Side-chain swaps in a minibinder against a Chitinophaga cAMP-binding domain

Our target is the cAMP-binding domain of CRP or a regulatory subunit of cAMP-dependent protein kinases, from Chitinophaga.

Target sequence: MEAFRHFLESFHPVPAEDWQLLSAGLSVSPVKEGAVLLREGKIARELYFICDGILRLVKRTPEGEDITMFFLKENKCAVVLDSFSQEIPSQYSLEAACDAMVIALRKDYLLRLYEEIPYLRSLVDSITQQGLLEKIHTRNAYMGLDATRRYQHFLEQEPDIVARVPLSDIASFLGITQQSLSRIRKNLHT

Starting binder: MEEEYTEEEIDEIFNEQDPLLGEIFEVLKEKGFLPIVFPGMDYEDGYYRSIIIEVYDEDGNIIIEIAEKIPLSELKERTKELLEKVKKLKQ

Folding the sequences together gives this model.
Amino acid sequence: MEAFRHFLESFHPVPAEDWQLLSAGLSVSPVKEGAVLLREGKIARELYFICDGILRLVKRTPEGEDITMFFLKENKCAVVLDSFSQEIPSQYSLEAACDAMVIALRKDYLLRLYEEIPYLRSLVDSITQQGLLEKIHTRNAYMGLDATRRYQHFLEQEPDIVARVPLSDIASFLGITQQSLSRIRKNLHT
Amino acid sequence: MEEEYTEEEIDEIFNEQDPLLGEIFEVLKEKGFLPIVFPGMDYEDGYYRSIIIEVYDEDGNIIIEIAEKIPLSELKERTKELLEKVKKLKQ
Repeated sequence: MEAFRHFLESFHPVPAEDWQLLSAGLSVSPVKEGAVLLREGKIARELYFICDGILRLVKRTPEGEDITMFFLKENKCAVVLDSFSQEIPSQYSLEAACDAMVIALRKDYLLRLYEEIPYLRSLVDSITQQGLLEKIHTRNAYMGLDATRRYQHFLEQEPDIVARVPLSDIASFLGITQQSLSRIRKNLHT
Repeated sequence: MEEEYTEEEIDEIFNEQDPLLGEIFEVLKEKGFLPIVFPGMDYEDGYYRSIIIEVYDEDGNIIIEIAEKIPLSELKERTKELLEKVKKLKQ
């Protein structure tokens, strides 16, 4: 709860009475590795905040192979923005990449609070816009790199994710096979 | 056994494609789009690489989506074709 309040306050001051209204609509729950918080094809009706652990956004092929599009770690919001904002079927699943603790805020409750908290809509828009730009920036830093350089960049930028999620999730994020990742790791591990 | 690849052959095929993906990204960015270009992997029914391009508007909606599953034997050529298509997109 306090981590989420501090996260919100990095964007806009949140007076105690507004926090009371916000916190009344929050649910905190543990999730196990592999748990599906939002299944592809469903409408995103909740915004999540990650207290502990790592989530991932995934697209799946018809054959059941997954493509890890993004990792999302502690002190970040997790949402499929177009599905949440437009109430359309999500193109991604949102899943726990390891055991995690999340705070959920339902959209229907959030919409009611917009009428009571004048700055809240702008605050949520800022949070979701920054989250989109962060995803775009993070992903695009890998463009033009070969597989070894992509893994080295991932190690440099996300050492805490490397230690905490399955190698198969990392390989799909890097756009390589797990066998190729294992070989790259072996060759770099002098 | 027509399309069996060693791990080293797969790495070489991907390393030939990855600069082309970088070019696609730069063309989209130069046109003023907010692009994400994702290389993926799909082995289950053969040797393929998925390419996903998502272009966002300022509100976070996807306004252009290209998703292709490409056999490794065709990867370089079809990625070049995709680059040429992207060059022709209007803002």

All the structures and binding effects here are predicted, and none is measured.

1. We begin with the starting binder as the parent, meaning the best design so far, and swap aspartate 59 to asparagine. This loop residue only grazes the target's Leu81. The prediction is essentially unchanged, so the parent stays. Asn59 makes the same glancing contact, suggesting that the charge matters little here.

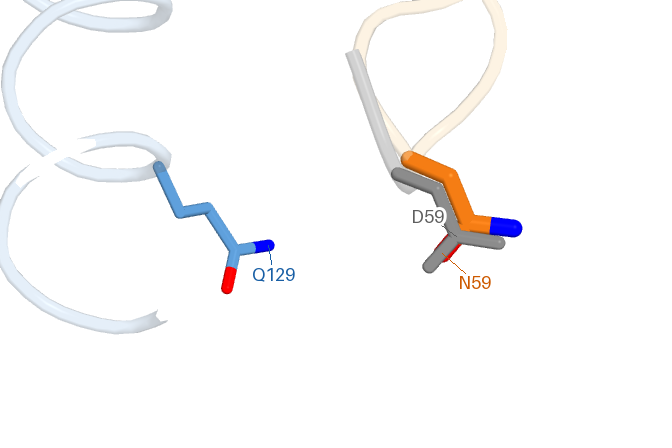
Aspartate 59 to asparagine near target Gln129, with the old side chain gray, the new one orange and the target blue. Dashes in these pictures mark polar contacts in a single prediction; the text counts only contacts that most of the models share.

2. Next is tyrosine 56 to glutamate, on the binder's second strand. The tyrosine hydrogen-bonds to target Tyr92 and rests against Leu132. This mutant comes out behind in the prediction. Glu56 finds a salt bridge with target Lys135, but both old contacts go, and binder Ile52 leaves target Met69. An ion pair probably cannot replace a ring covering nonpolar surface.

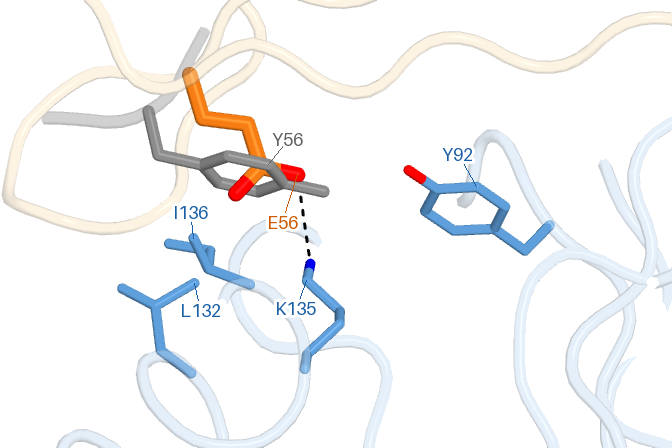
Tyrosine 56 to glutamate, with target Tyr92, Leu132, Lys135 and Ile136.

3. On the first helix, we swap phenylalanine 25 to lysine. The ring lies against target Asn140 and Met143. Predicted affinity is lower. Lys25 hydrogen-bonds to the Asn140 backbone but gives up Met143, while binder Pro39 and Arg49 lose hold of target Gly175. A charged side chain may be a poor neighbor for the methionine.

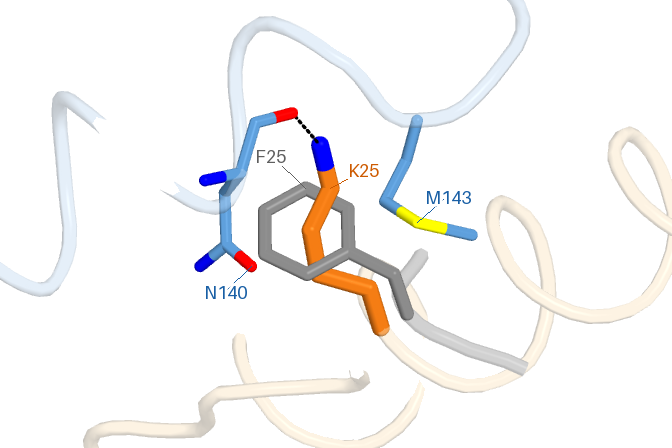
Phenylalanine 25 to lysine, beside target Asn140 and Met143.

4. Now take two swaps together: aspartate 42 to asparagine in a loop, and arginine 49 to lysine on the second strand. The old residues sit near like charges, target Glu63 and Arg150 respectively, and Arg49 hydrogen-bonds to the backbone of target Gly175. The calculation gives roughly a tie, and we keep the parent. Both new residues only brush the target, so relief from repulsion may offset the lost bond.

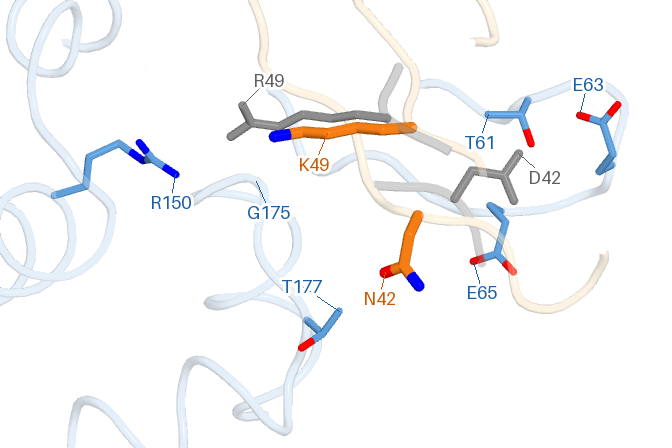
Aspartate 42 to asparagine and arginine 49 to lysine, with target Glu63, Glu65, Arg150, Gly175 and Thr177.

5. Back on the first helix, we swap glutamate 8 to leucine and isoleucine 10 to leucine. Glu8 has no lasting target contact, and Ile10 just reaches target Thr177. The result is a predicted loss. Neither leucine engages the target, and binder Pro39 and Ile52 come away from target Gly175 and Met69. The contacts at the swapped positions don't explain this.

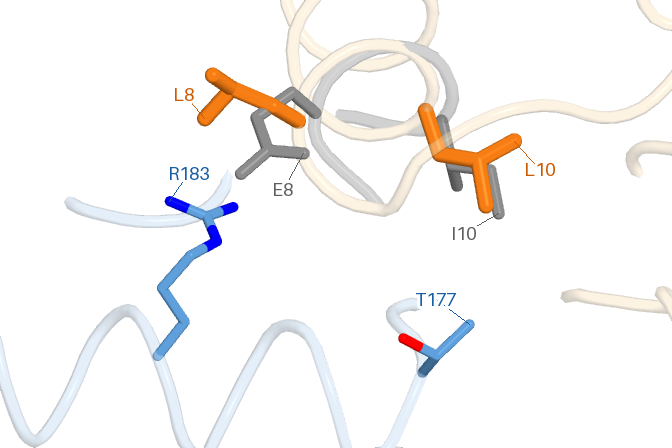
Glutamate 8 to leucine and isoleucine 10 to leucine, with target Thr177 and Arg183.

6. This mutant combines phenylalanine 25 to serine with aspartate 59 to alanine. Recall that Phe25 meets target Asn140 and Met143, while Asp59 skims target Leu81. Predicted affinity hardly moves, and the parent stands. Ser25 still touches Met143, and Ala59 remains peripheral. So the ring appears dispensable, and the earlier trouble with lysine more likely reflects its charge or the lost methionine contact.

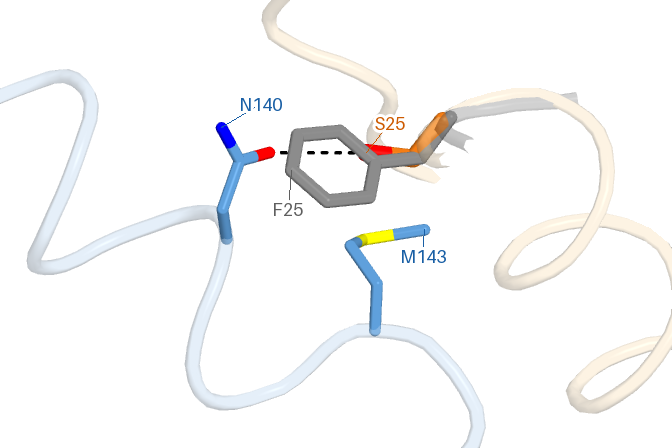
Phenylalanine 25 to serine, beside target Asn140 and Met143.

7. Consider methionine 41 to tyrosine, at a loop position that leans on target Ile176 and Thr177. The mutant is about level by the score and is not kept. Tyr41 holds only Thr177, which suggests that the contact with Ile176 contributes little.

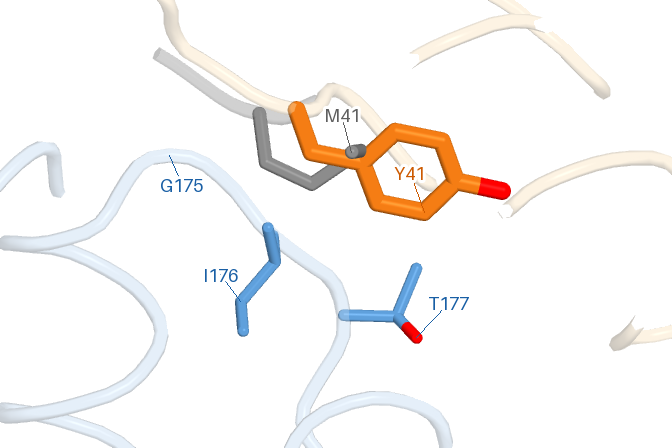
Methionine 41 to tyrosine, with target Gly175, Ile176 and Thr177.

8. On the first strand, we swap phenylalanine 38 to lysine. The ring sits against target Met69, Phe70 and Arg139. This mutant comes out ahead in the prediction and becomes the parent. Lys38 runs along target Ile67, Met69, Arg139 and Phe173, and hydrogen-bonds to the backbones of Ser172 and Phe173. Its carbon chain likely preserves packing while its amino group satisfies backbone carbonyls, outweighing the nearby positive charge of Arg139.

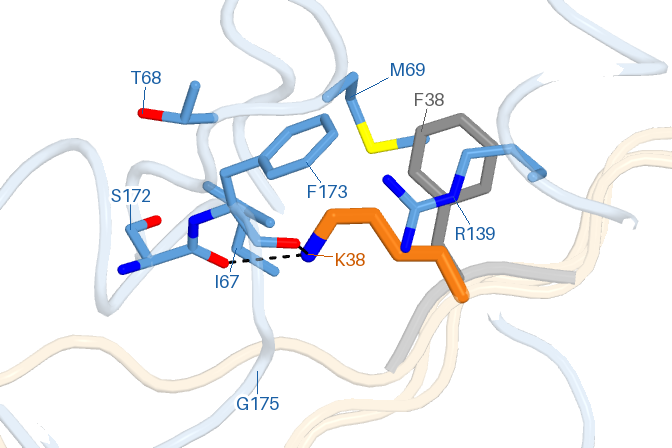
Phenylalanine 38 to lysine, among target Ile67, Met69, Arg139, Ser172 and Phe173.

9. We turn to aspartate 11 to tyrosine. From the first helix, the aspartate hydrogen-bonds to target Ser180 and forms a salt bridge with Arg183. Predicted affinity is far lower. Tyr11 reaches target Ala147 and Thr148 instead, and binder Glu7 also loses its bridge to Arg183. The two acids seem to form an anchor that the ring's new contacts cannot replace.

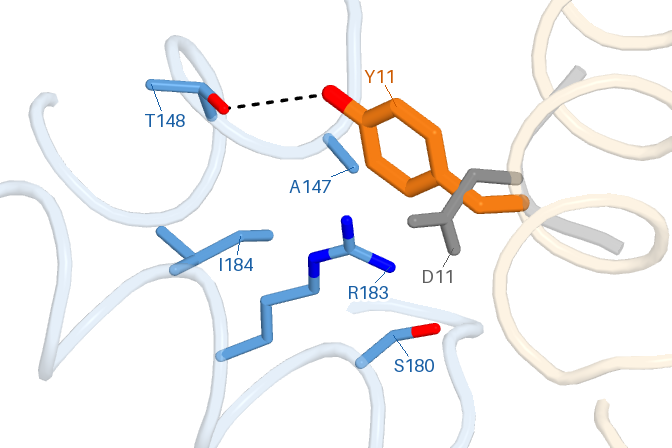
Aspartate 11 to tyrosine, with target Ala147, Thr148, Ser180 and Arg183.

10. Here we pair arginine 49 to proline with lysine 69 to tyrosine. Arg49 bonds to the target's Gly175 backbone, while Lys69, on the third strand, touches target Glu63 and forms a salt bridge with target Glu65. The pair is disfavored by the calculation. Pro49 makes no stable contact, and Tyr69 shifts to target Arg60, Thr61 and Pro62. Proline may disturb the strand, or the lost salt bridge may matter; we cannot separate the two.

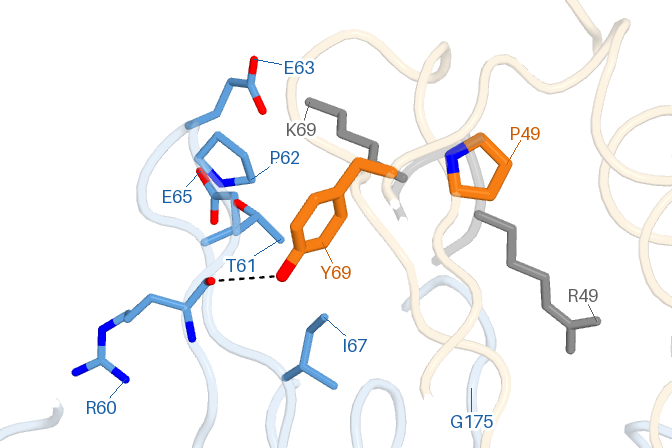
Arginine 49 to proline and lysine 69 to tyrosine, with target Arg60, Thr61, Pro62, Glu65 and Gly175.

11. Now we swap methionine 41 to glycine and alanine 67 to phenylalanine. Met41 rests on target Ile176 and Thr177, while Ala67, on the third strand, scarcely reaches target Lys59, Thr61 and Pro62. We get a predicted gain, and both swaps carry forward. Gly41 retains only faint contact, but Phe67 spreads across target Lys59, Arg60, Thr61 and Ile67. Covering that strand surface plausibly helps, as might a more flexible loop, though neither swap is tested alone.

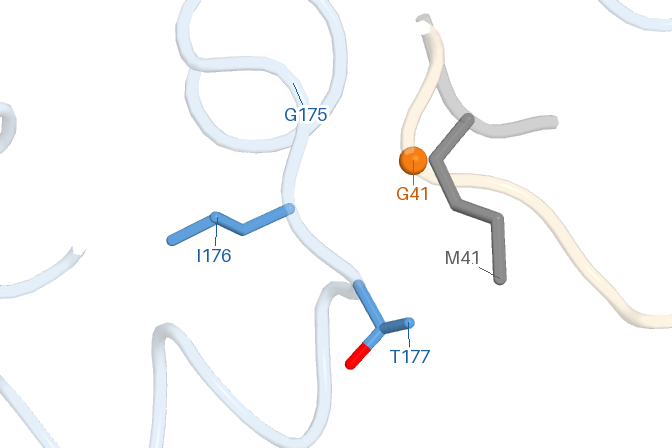
Methionine 41 to glycine, with target Gly175, Ile176 and Thr177.

12. Next comes isoleucine 52 to valine, on the second strand against target Lys59, Ile67 and Met69. The calculation shows no real preference, so isoleucine stays. Valine keeps all three partners, probably because it is also branched, nonpolar and well suited to a strand.

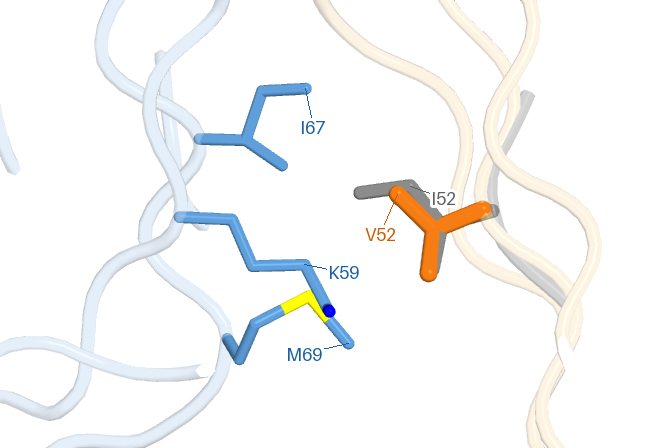
Isoleucine 52 to valine, against target Lys59, Ile67 and Met69.

13. We combine lysine 38 to arginine with glycine 60 to tyrosine. In this parent, Lys38 touches target Met69, Arg139 and Phe173 and bonds to the Ser172 backbone. Gly60, in a loop, grazes target Leu81, Asp82 and Leu132. The mutant is far inferior by the score. Yet Arg38 bonds to the backbones of target Thr68, Ser172 and Phe173, and Tyr60 covers target Gln129, Leu132 and Leu133. Elsewhere, binder Tyr56 and Glu58 lose hydrogen bonds, and binder Phe67 leaves target Lys59. Either larger residue might shift the fit, but the contacts don't settle the cause.

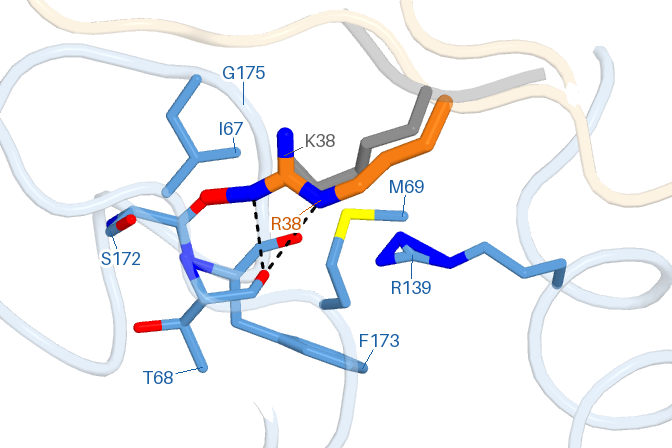
Lysine 38 to arginine, among target Thr68, Met69, Arg139, Ser172 and Phe173.

14. Take phenylalanine 14 to histidine together with glycine 60 to leucine. Phe14, on the first helix, lies on target Ile176 and Thr177, while Gly60 has only its light contacts. This mutant is favored by the calculation and becomes the parent. His14 makes little contact, and Leu60 settles against target Gln129, Leu132 and Leu133. Leucine plausibly suits this largely nonpolar helix surface, although its share of the gain isn't isolated. Binder Tyr56 and Glu58 lose the same bonds as in the previous mutant, so those losses alone are unlikely to explain that drop.

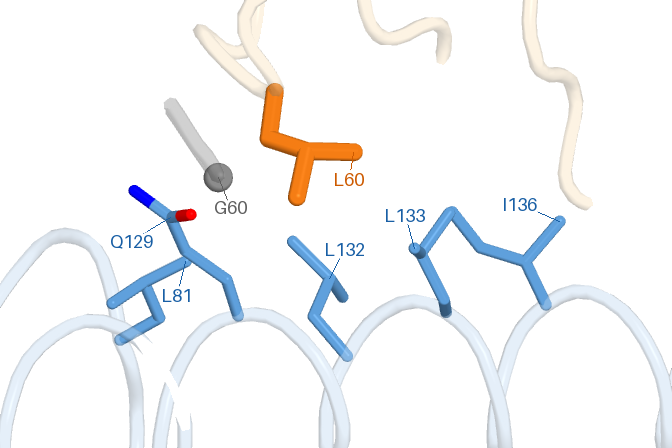
Glycine 60 to leucine, with target Leu81, Gln129, Leu132 and Leu133.

15. On the first helix, we swap aspartate 18 to histidine. The aspartate forms a salt bridge with target Arg150. The mutant falls behind in the prediction. His18 still hydrogen-bonds to that arginine, but a mostly neutral ring is probably a poorer partner than a carboxylate.

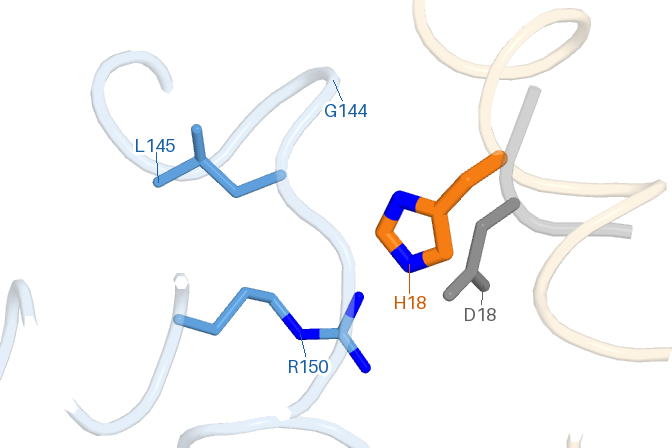
Aspartate 18 to histidine, with target Gly144, Leu145 and Arg150.

The best design overall is mutant 14, far ahead of the start in predicted affinity and with a confidently modelled interface. It carries phenylalanine 14 to histidine, phenylalanine 38 to lysine, methionine 41 to glycine, glycine 60 to leucine and alanine 67 to phenylalanine.

Final binder: MEEEYTEEEIDEIHNEQDPLLGEIFEVLKEKGFLPIVKPGGDYEDGYYRSIIIEVYDEDLNIIIEIFEKIPLSELKERTKELLEKVKKLKQ

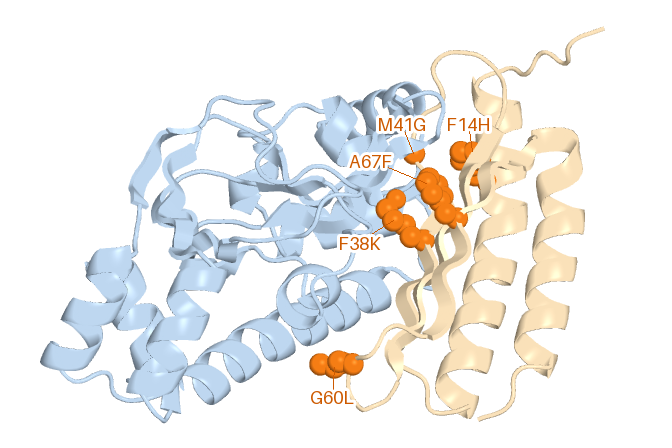
The final complex, with the target pale blue, the binder pale orange and the side chains that differ from the start as orange spheres.

So what does this target want? The predictions favor acids on the binder's first helix, with Glu7 and Asp11 facing target Arg183 and Asp18 facing target Arg150. They favor lysine at binder position 38, reaching the target backbone at Ser172 and Phe173. They also favor nonpolar cover from the binder: isoleucine or valine at 52, tyrosine at 56 and, on the evidence of paired swaps, leucine at 60 and phenylalanine at 67. Binder positions 41 and 59 appear tolerant.

The calculations argue against replacing the acids at 11 and 18, and against lysine at 25 or glutamate at 56. They also disfavor arginine 38 with tyrosine 60, proline 49 with tyrosine 69, and leucines at both 8 and 10, without telling us which member of each pair is responsible.